Scientist: What kind of surface does the binder cover on this target?

Colleague: A helical one, with greasy side chains set among charged ones. The target is the signal transduction histidine kinase dimerisation/phosphoacceptor domain-containing protein from Alienimonas, and the binder is an antibody Fv. Every structure and every outcome we discuss is computed; none of it has been measured, so whether any candidate really binds is unknown.

Scientist: Here are the sequences, with each chain numbered sequentially from its first residue.
Target: MSLPPASPDPDRLRQLGHDVKTYLGIVTMGLELLPALRDDPAQFDAMLAEIRSEGIAPLRELVAELAGDAAA
Starting design: VH: EVQLVQSGAEVKKPGESLKISCKGSGYTFTDYWIGWVRQMPGKGLEWMGVIDPFNSKTRYSPSFQGQVTISADKSISTAYLQWSSLKASDTAMYYCARGSWDDYDFYGGEGLDVWGKGTTVTVSS VL: QSVLTQPPSASGTPGQRVTISCSGSSSNLPYIYAYWYQQLPGTAPKLFIYRNDKRLSGVPDRFSGSKSGTSASLAISGLRSEDEADYYCAAVNVFKRRTVFGTGTKVTVL

Predicted starting complex, target first:
Amino acid sequence: MSLPPASPDPDRLRQLGHDVKTYLGIVTMGLELLPALRDDPAQFDAMLAEIRSEGIAPLRELVAELAGDAAA
Amino acid sequence: EVQLVQSGAEVKKPGESLKISCKGSGYTFTDYWIGWVRQMPGKGLEWMGVIDPFNSKTRYSPSFQGQVTISADKSISTAYLQWSSLKASDTAMYYCARGSWDDYDFYGGEGLDVWGKGTTVTVSS
Amino acid sequence: QSVLTQPPSASGTPGQRVTISCSGSSSNLPYIYAYWYQQLPGTAPKLFIYRNDKRLSGVPDRFSGSKSGTSASLAISGLRSEDEADYYCAAVNVFKRRTVFGTGTKVTVL
């Protein structure tokens, strides 16, 4: 079987879609909460770190999988 | 119609095991988390934990971690709450409820927007 | 587990405004949304307010939520006899995906 690279596995695409919604939800809700902390730099920075670690980083891992990159 | 149908009332003795169920219908079961909530007689609501039925990932309240097991079988759109050894203090109403914390396409954001009618569990000698 | 404190009861006459407070420890408030549930006697709770101040579809607009600093509030304007119920706040940590319910408030219509 030497066809062009096949389309991604449909089950894996559903898994990726589910995970993207999960982590995008975390990012979106975290960003909605940030303005309340604008006068508390320590808490603002702490929440931004949570958005990065719990939302952005997992999303970057999913994008790397879609692009065919091995996780670093 | 979106529904969560819970299994029937249970009368058990201390030390017995129990698994109660919550079946979702009228929606895509794997798109929503299922939470479990305890209400002891005459008391308030206690969040026990939640499961993502898509991948079986769970989060427990610290008070219930190690005390119960939350699981799901997505092939039959059913979530479960399970005890290996019941205590008299487990006597309560147990609700399942669905939630989504994904705000983008489905609302609720970990809000429990549809609830089952509850399963009464009575544990007595 | 963190405690969310609500007054045990609140009351008013028909047409009055009733407000229920919900307060938690200050250390975890930046990471939380407030949610509000109504529980009529003998029934399962119903979600009324999500993410601080948004009404679920079908909830009358006389119910409103707010969050400020370390506390959240549910207000019922134009109180009606059908509003007599237990009301629970809940705090949701979106990063840890954990919820804590408040202690509950029984609203009585006089």
């Amino acid at each position: 079987m030497s066809l062009p690279p096949a389309s991604p596995d449909p089950d894996r695409l559903r898994q990726l879609g589910h995970d993207v919604k999960t982590y995008l939800g975390i990012v979106t809700m975290g960003l909605e909460l940030l303005p309340a902390l604008r006068d508390d730099p320590a808490q603002f920075d702490a929440m931004l770190a949570e958005i990065r670690s719990e939302g952005i980083a997992p999303l970057r891992e999913l994008v790397a999988e879609l692009a065919g990159d091995a996780a670093a | 119609e979106v529904q969560l149908v819970q299994s029937g009332a249970e009368v058990k003795k201390p030390g017995e095991s129990l698994k109660i169920s919550c079946k979702g219908s009228g929606y895509t079961f794997t798109d929503y988390w299922i939470g479990w909530v305890r209400q002891m007689p005459g008391k308030g609501l206690e969040w026990m934990g939640v499961i993502d039925p898509f991948n079986s990932k769970t989060r427990y309240s610290p008070s219930f971690q190690g005390q119960v097991t939350i699981s799901a079988d997505k092939s039959i759109s059913t979530a479960y709450l399970q005890w290996s050894s019941l205590k008299a203090s487990d006597t309560a109403m147990y609700y399942c409820a669905r939630g989504s914390w994904d705000d983008y396409d489905f609302y609720g954001g970990e809000g429990l927007d549809v609830w089952g009618k509850g399963t009464t569990v009575t544990v007595s000698s | 587990q963190s405690v969310l404190t609500q007054p045990p009861s609140a009351s008013g006459t028909p047409g009055q405004r009733v407000t229920i407070s919900c307060s938690g420890s200050s250390s975890n408030l930046p990471y939380i949304y407030a949610y509000w549930y109504q529980q009529l006697p003998g029934t399962a709770p119903k979600l009324f307010i999500y993410r601080n101040d948004k009404r679920l579809s079908g909830v009358p607009d006389r119910f409103s939520g707010s969050k400020s600093g370390t506390s959240a509030s549910l207000a019922i304007s134009g109180l009606r006899s059908e509003d007599e119920a237990d009301y629970y706040c809940a705090a949701v940590n979106v990063f840890k995906r954990r919820t804590v319910f408040g202690t509950g408030t029984k609203v009585t219509v006089l």

Colleague: In the starting model, the heavy chain sits near target residues Arg14, Gln15, His18 and Lys21. The light chain covers Met29, Glu32 and Leu33, then Leu37, Met47, Glu50 and Glu54. Light-chain Arg51 and Lys54 both form salt bridges with target Glu32.

Scientist: Take isoleucine in place of light-chain Val94. The valine rests against target Met29. What happens?

Colleague: This candidate is predicted to bind better and becomes the current lead. Ile94 still meets target Met29, though light-chain Phe95 loses its contact with target Gly30. The likely reason is size: isoleucine offers slightly more greasy surface to a greasy neighbor.

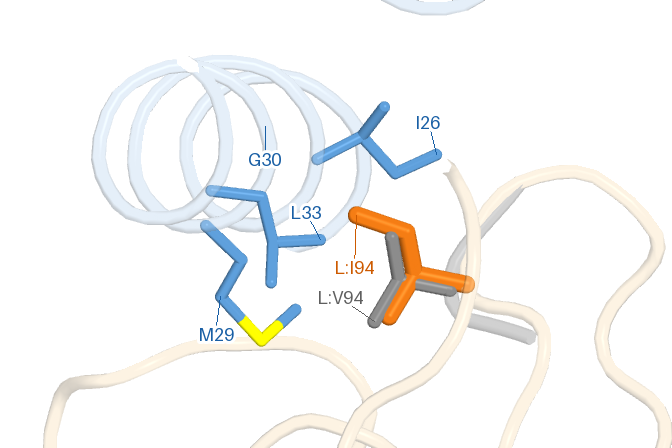
Light-chain isoleucine (orange) in place of Val94 (gray), with target Ile26, Met29, Gly30 and Leu33 in blue. Throughout, dashed lines are the polar contacts of just the one model drawn; the discussion ignores those that don't recur across predictions.

Scientist: Now three light-chain replacements together: isoleucine in place of Leu29, arginine in place of Tyr31 and phenylalanine in place of Tyr33. Leu29 has no lasting target contact. Tyr31 lies against target Met47 and Glu50, while Tyr33 touches Met29, Glu32 and Leu33 and hydrogen-bonds to Glu32 and the backbone of Met29.

Colleague: Predicted binding is essentially unchanged, so the lead stays. Arg31 gains a salt bridge with target Glu50 and a hydrogen bond to Gln43. Phe33 keeps the tyrosine's neighbors but has no hydroxyl, so both hydrogen bonds go. Those gains and losses may offset each other.

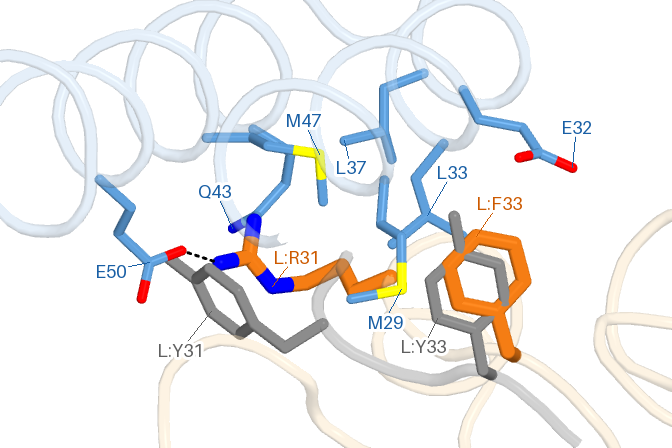
Light-chain arginine in place of Tyr31 and phenylalanine in place of Tyr33, near target Met29, Glu32, Leu33, Leu37, Gln43, Met47 and Glu50.

Scientist: What about serine in place of heavy-chain Gly109, with lysine in place of light-chain Tyr33 and glycine in place of light-chain Arg97? Gly109 lies close to target Met29, Tyr33 has the contacts just described, and Arg97 grazes Thr22, Tyr23 and Ile26.

Colleague: The candidate is predicted to bind far worse and is dropped. The modelled binder settles differently: Lys33 reaches only target Met29, and Ser109 and Gly97 hold nothing. Light-chain Lys96 does gain a salt bridge with target Glu54. Losing an aromatic ring at light-chain 33 probably hurts, but the three replacements can't be separated.

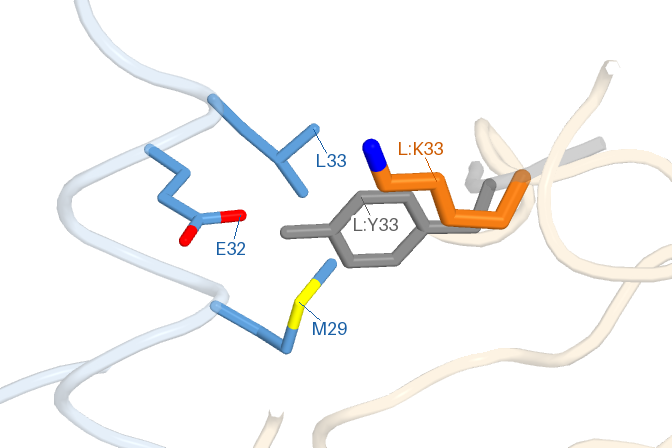
Light-chain lysine in place of Tyr33, near target Met29, Glu32 and Leu33.

Scientist: Consider threonine in place of heavy-chain Asp52, serine in place of heavy-chain Asp102 and serine in place of light-chain Pro30. Asp52 hydrogen-bonds to target His18, Asp102 lies against Lys21, and Pro30 touches Gln43.

Colleague: By the model, this one is much less likely to bind, and the lead is kept. All three new residues lack a lasting target contact, and the binder is repositioned. Removing the acid beside target Lys21 may cost some charge attraction, though the combination hides each replacement's share.

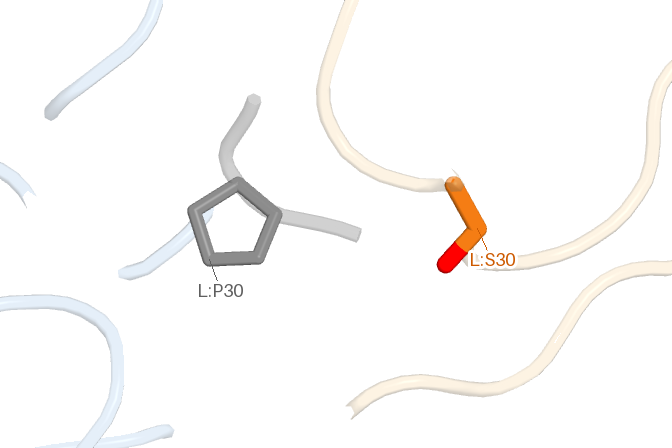
Light-chain serine in place of Pro30, with the old binder laid onto the new pose; no target residue is close enough to be drawn.

Scientist: And arginine in place of heavy-chain Gly109, alone? The glycine sits near target Met29.

Colleague: It is predicted to destabilize the complex, so the lead stands. Arg109 finds no lasting target contact, and light-chain Pro30 loses its touch on target Gln43. A long, charged side chain may simply be too bulky where glycine was, but the contacts alone don't settle it.

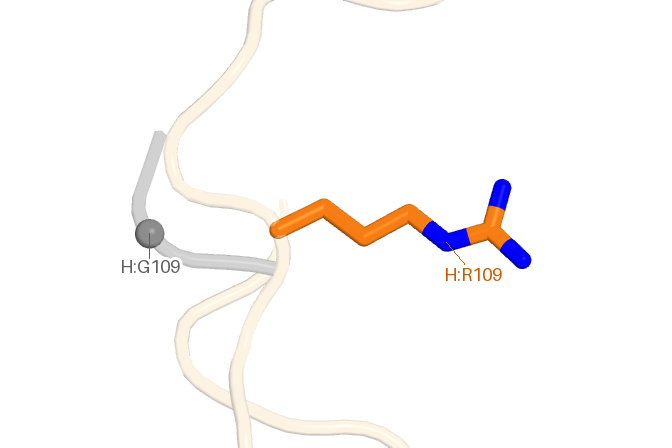
Heavy-chain arginine in place of Gly109, with the old binder laid onto the new pose; no target residue is close enough to be drawn.

Scientist: Suppose the light chain takes arginine in place of Tyr31, asparagine in place of Ile32 and phenylalanine in place of Tyr33. In the current lead, Tyr31 touches target Met47 and Glu50, Ile32 is close to Leu33, and Tyr33 has its contacts and hydrogen bonds around Met29 and Glu32.

Colleague: This candidate outperforms the current lead in silico and replaces it. Arg31 pairs with target Glu50 and lies along Leu37, Gln43 and Met47. Phe33 still covers Met29, Glu32 and Leu33, and Asn32 stays near Leu33. Opposite charges at Arg31 and Glu50 plausibly help. Yet the same arginine and phenylalanine, combined with Ile29, brought no gain earlier, so the credit belongs to the set.

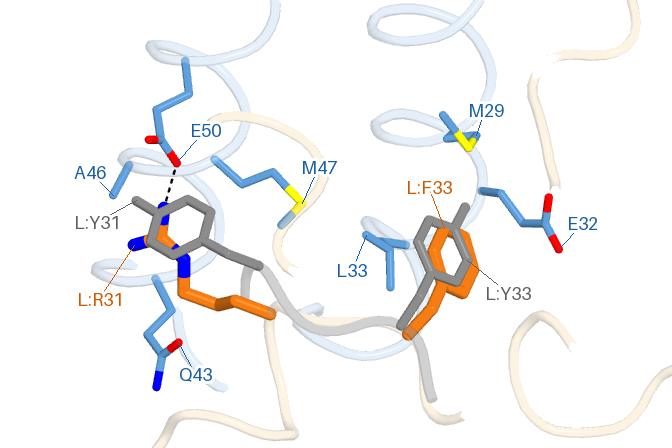
Light-chain arginine in place of Tyr31 and phenylalanine in place of Tyr33, near target Met29, Glu32, Leu33, Gln43, Ala46, Met47 and Glu50.

Scientist: In this new lead, heavy-chain Trp101 only grazes target Lys21. What does phenylalanine in place of Trp101 do?

Colleague: Predicted binding holds level, and the lead is unchanged. Phe101 rests on target Met29, and light-chain Ile94 picks up Leu33. A smaller aromatic ring seems to be enough here.

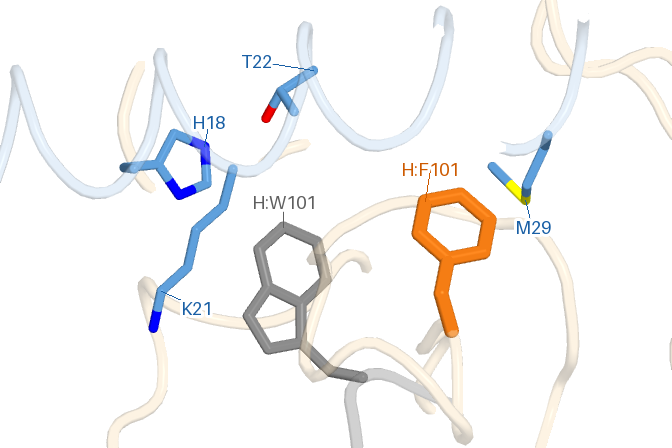
Heavy-chain phenylalanine in place of Trp101, near target His18, Lys21, Thr22 and Met29.

Scientist: Next, aspartate in place of heavy-chain Asn55, glycine in place of heavy-chain Asp105 and leucine in place of light-chain Val92. Asn55 skims target His18; the other two have no lasting contact.

Colleague: The model sees no real difference, so the lead remains. Asp55 hydrogen-bonds to target Gln15 but comes close to Asp19, which is also negative. That repulsion may cancel the benefit. Gly105 merely nears Lys21, and Leu92 touches nothing on the target.

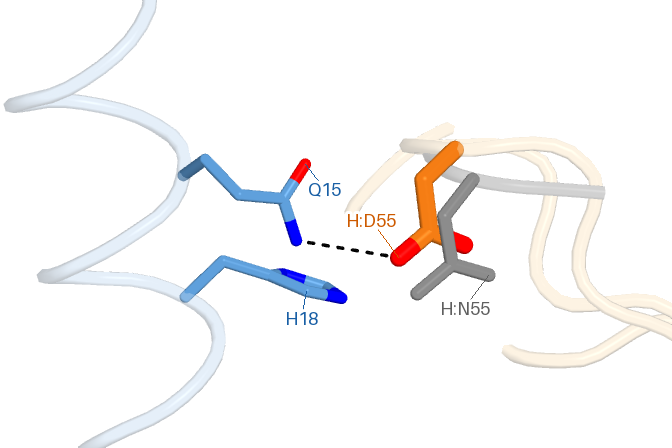
Heavy-chain aspartate in place of Asn55, near target Gln15 and His18.

Scientist: Try that same aspartate in place of heavy-chain Asn55, now with phenylalanine in place of Tyr104 and aspartate in place of Tyr107, also on the heavy chain. Neither tyrosine has a lasting target contact.

Colleague: It is predicted to bind about as well as the lead, which stays. Asp55 is again near target Asp19, this time without the hydrogen bond. Phe104 reaches Lys21, while Asp107 comes near Glu32, another negative residue. Unfavorable charge may offset the added contact.

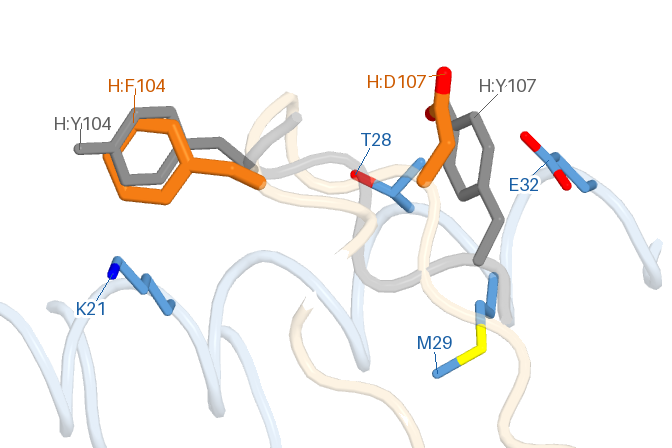
Heavy-chain aspartate in place of Tyr107 and phenylalanine in place of Tyr104, near target Lys21, Thr28, Met29 and Glu32.

Scientist: Three more on the heavy chain: phenylalanine in place of Trp101, proline in place of Phe106 and glutamate in place of Tyr107. Trp101 grazes target Lys21, Phe106 sits on Gly25, and Tyr107 holds nothing.

Colleague: No predicted change, and no new lead. Phe101 skims target Lys21 and Thr22, Pro106 nears Thr28, and Glu107 stays free. The model seems to depend little on these side chains.

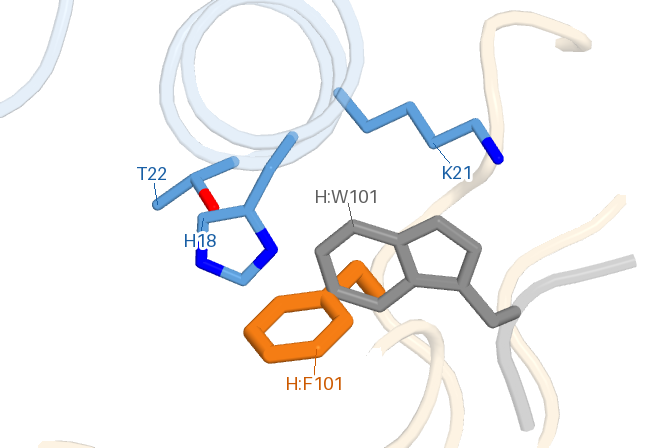
Heavy-chain phenylalanine in place of Trp101, with the old binder laid onto the new pose, near target His18, Lys21 and Thr22.

Scientist: How about histidine in place of heavy-chain Asn55, asparagine in place of heavy-chain Tyr104 and leucine in place of light-chain Arg97? Asn55 is near target His18, Tyr104 is free, and Arg97 is near Thr22.

Colleague: Predicted binding is on a par with the lead, which is retained. His55 lies against target His18 and hydrogen-bonds to Asp19, but heavy-chain Asp52 loses its hydrogen bond to His18 and light-chain Arg31 its contact with Gln43. One polar contact may be traded for another.

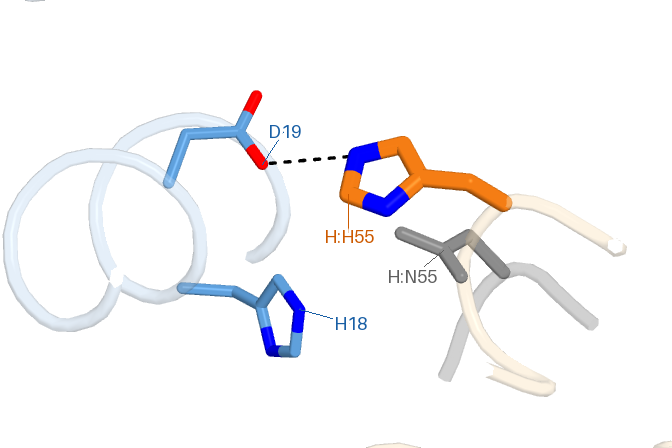
Heavy-chain histidine in place of Asn55, near target His18 and Asp19.

Scientist: Now tyrosine in place of heavy-chain Phe54, proline in place of heavy-chain Gly108 and leucine in place of light-chain Phe33. Heavy-chain Phe54 covers target Arg14, Gln15 and His18, Gly108 is near Met29, and light-chain Phe33 spans Met29, Glu32 and Leu33.

Colleague: Predicted binding is weaker, so the lead holds. Tyr54 keeps its neighbors and adds a hydrogen bond to the backbone of target Gln15, and Pro108 meets Thr22. Leu33, however, touches only target Leu33, and light-chain Lys54 loses its salt bridge with Glu32. Losing the ring at light-chain 33 is a plausible cause, not an isolated one.

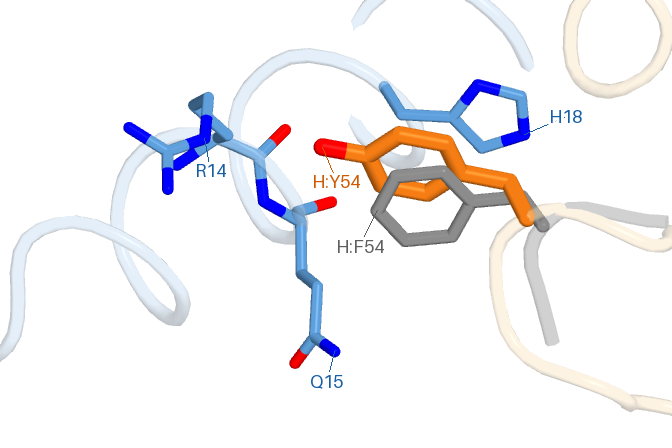
Heavy-chain tyrosine in place of Phe54, near target Arg14, Gln15 and His18.

Scientist: What does lysine in place of light-chain Arg97 do by itself? The arginine brushes target Thr22.

Colleague: It makes no predicted difference, and the lead stays. Lys97 approaches target Thr22 and Ile26 just as loosely. The positive charge is conserved, and there is little contact to lose.

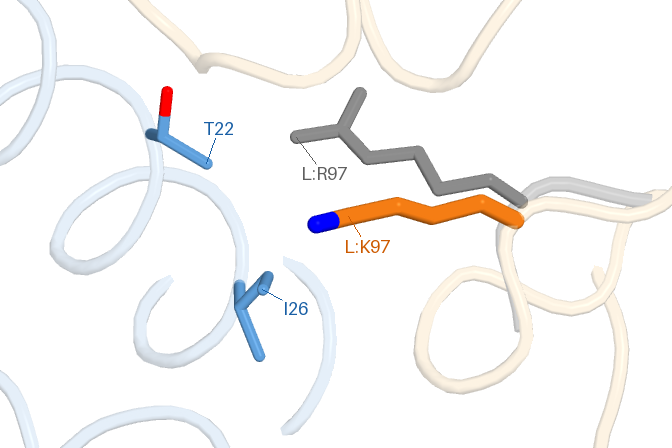
Light-chain lysine in place of Arg97, near target Thr22 and Ile26.

Scientist: Then serine in place of heavy-chain Phe54, methionine in place of light-chain Arg31 and arginine in place of light-chain Phe95. Phe54 covers target Arg14, Gln15 and His18. Arg31 pairs with Glu50, and Phe95 fills a patch of Ile26, Met47, Glu50, Ile51 and Glu54.

Colleague: The candidate underperforms in silico and is set aside. Ser54 hydrogen-bonds to target Gln15 and His18, Met31 keeps greasy contacts but not the salt bridge, and Arg95 forms its own with Glu50 while losing Ile51. Trading greasy surface for polar groups may be the cost, but the shares can't be divided.

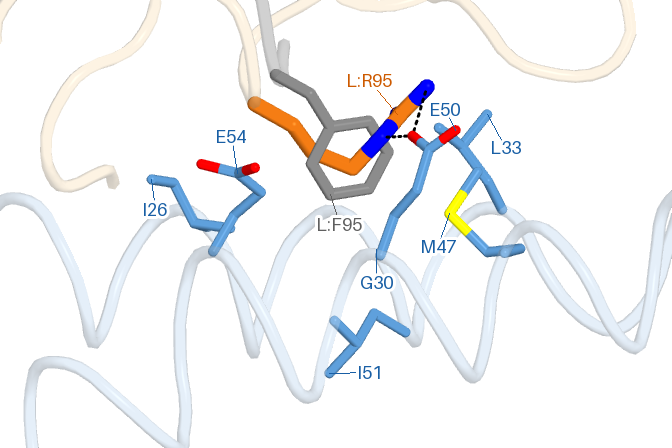
Light-chain arginine in place of Phe95, near target Ile26, Gly30, Leu33, Met47, Glu50, Ile51 and Glu54.

Scientist: Does histidine in place of heavy-chain Phe106 matter? The phenylalanine rests on target Gly25.

Colleague: Not by the model: predicted binding is level, and the lead is kept. His106 has no lasting target contact, so the one lost with Phe106 probably contributes little.

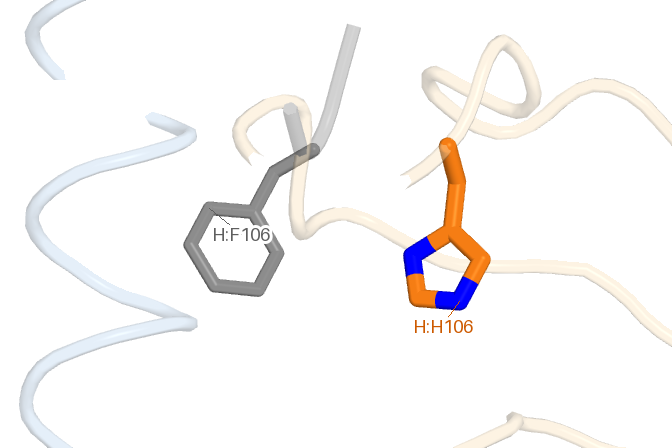
Heavy-chain histidine in place of Phe106, with the old binder laid onto the new pose; no target residue is close enough to be drawn.

Scientist: And tyrosine in place of light-chain Ser27, which sits at the edge near target Gln43?

Colleague: Again the prediction is a tie, and the lead doesn't move. Tyr27 also just skims target Gln43, although light-chain Ile94 gains Leu33. The larger side chain apparently finds little extra to hold.

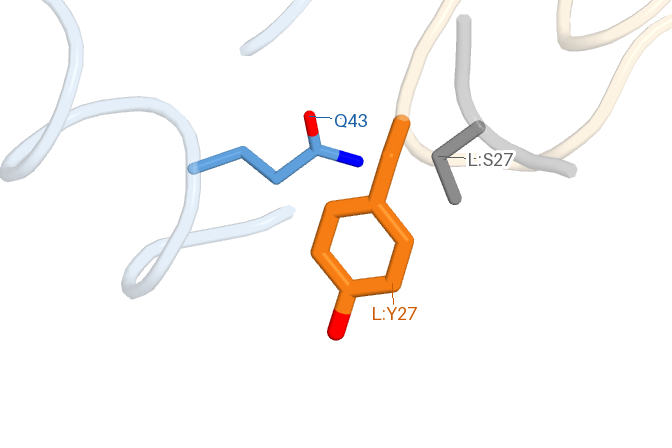
Light-chain tyrosine in place of Ser27, near target Gln43.

Scientist: Consider serine in place of Asp52, leucine in place of Phe54 and phenylalanine in place of Tyr104, all heavy-chain. Asp52 hydrogen-bonds to target His18, Phe54 covers Arg14, Gln15 and His18, and Tyr104 is free.

Colleague: Predicted binding stays about the same, and so does the lead. Ser52 and Phe104 hold nothing, and Leu54 only nears target His18. Heavy-chain Asp31 gains a salt bridge with Arg14, which may compensate.

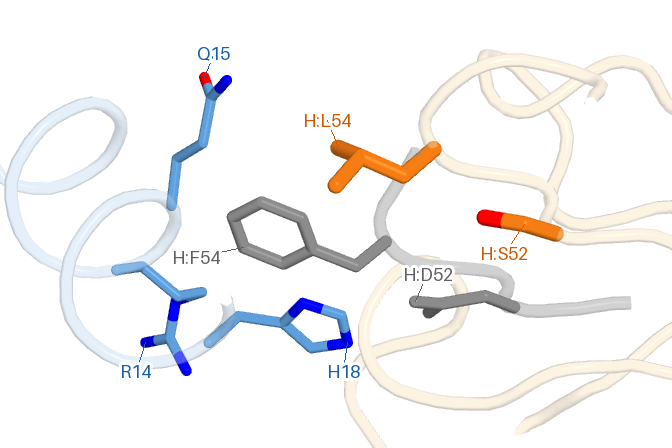
Heavy-chain leucine in place of Phe54 and serine in place of Asp52, near target Arg14, Gln15 and His18.

Scientist: Which design ends up best overall?

Colleague: The one carrying light-chain Arg31, Asn32, Phe33 and Ile94. It is predicted to bind far better than the starting design, with moderate confidence in its modelled interface.
Final design: VH: EVQLVQSGAEVKKPGESLKISCKGSGYTFTDYWIGWVRQMPGKGLEWMGVIDPFNSKTRYSPSFQGQVTISADKSISTAYLQWSSLKASDTAMYYCARGSWDDYDFYGGEGLDVWGKGTTVTVSS VL: QSVLTQPPSASGTPGQRVTISCSGSSSNLPRNFAYWYQQLPGTAPKLFIYRNDKRLSGVPDRFSGSKSGTSASLAISGLRSEDEADYYCAAVNIFKRRTVFGTGTKVTVL

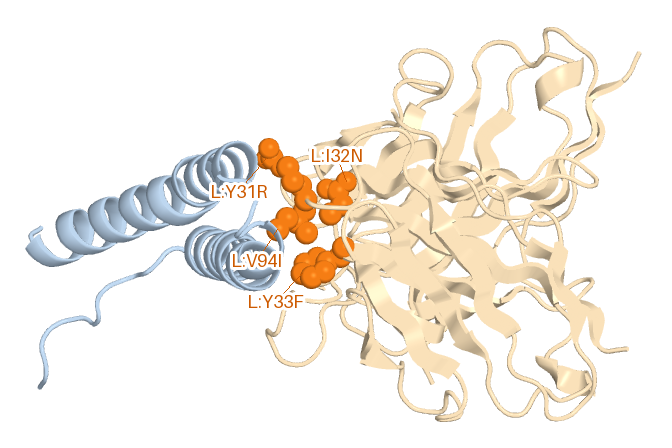
The whole final complex, target pale blue and binder pale orange, with the side chains that differ from the start as orange spheres.

Scientist: So what does this target want from a binder?

Colleague: The predictions favor a light chain that carries most of the interface. Position 94 wants a greasy side chain, and isoleucine over valine is the one gain isolated by a single replacement. Position 33 favors an aromatic ring over target Met29, Glu32 and Leu33; lysine and leucine there appear only in weaker candidates, always with other changes. Arginine at 31 suits target Glu50, though its benefit depends on its companions. Phenylalanine at 95 is worth keeping on its mostly greasy patch, and so are Arg51 and Lys54, the untested positive partners of target Glu32.

Scientist: And the heavy chain?

Colleague: Keep Gly109, since arginine alone there is predicted to weaken binding. Asp102 beside target Lys21 is also sensible to keep, on less certain evidence. Positions 52 and 54 are ambiguous: their contacts with target His18 look useful, yet losing most of them together leaves the prediction level. Positions 55, 101, 104, 106 and 107 tolerate every replacement tried, so they offer freedom but no demonstrated gain. Above all, avoid bulk at 109, avoid giving up the ring at light-chain 33, and be wary of placing acids near target Asp19 or Glu32, where they bring no predicted benefit.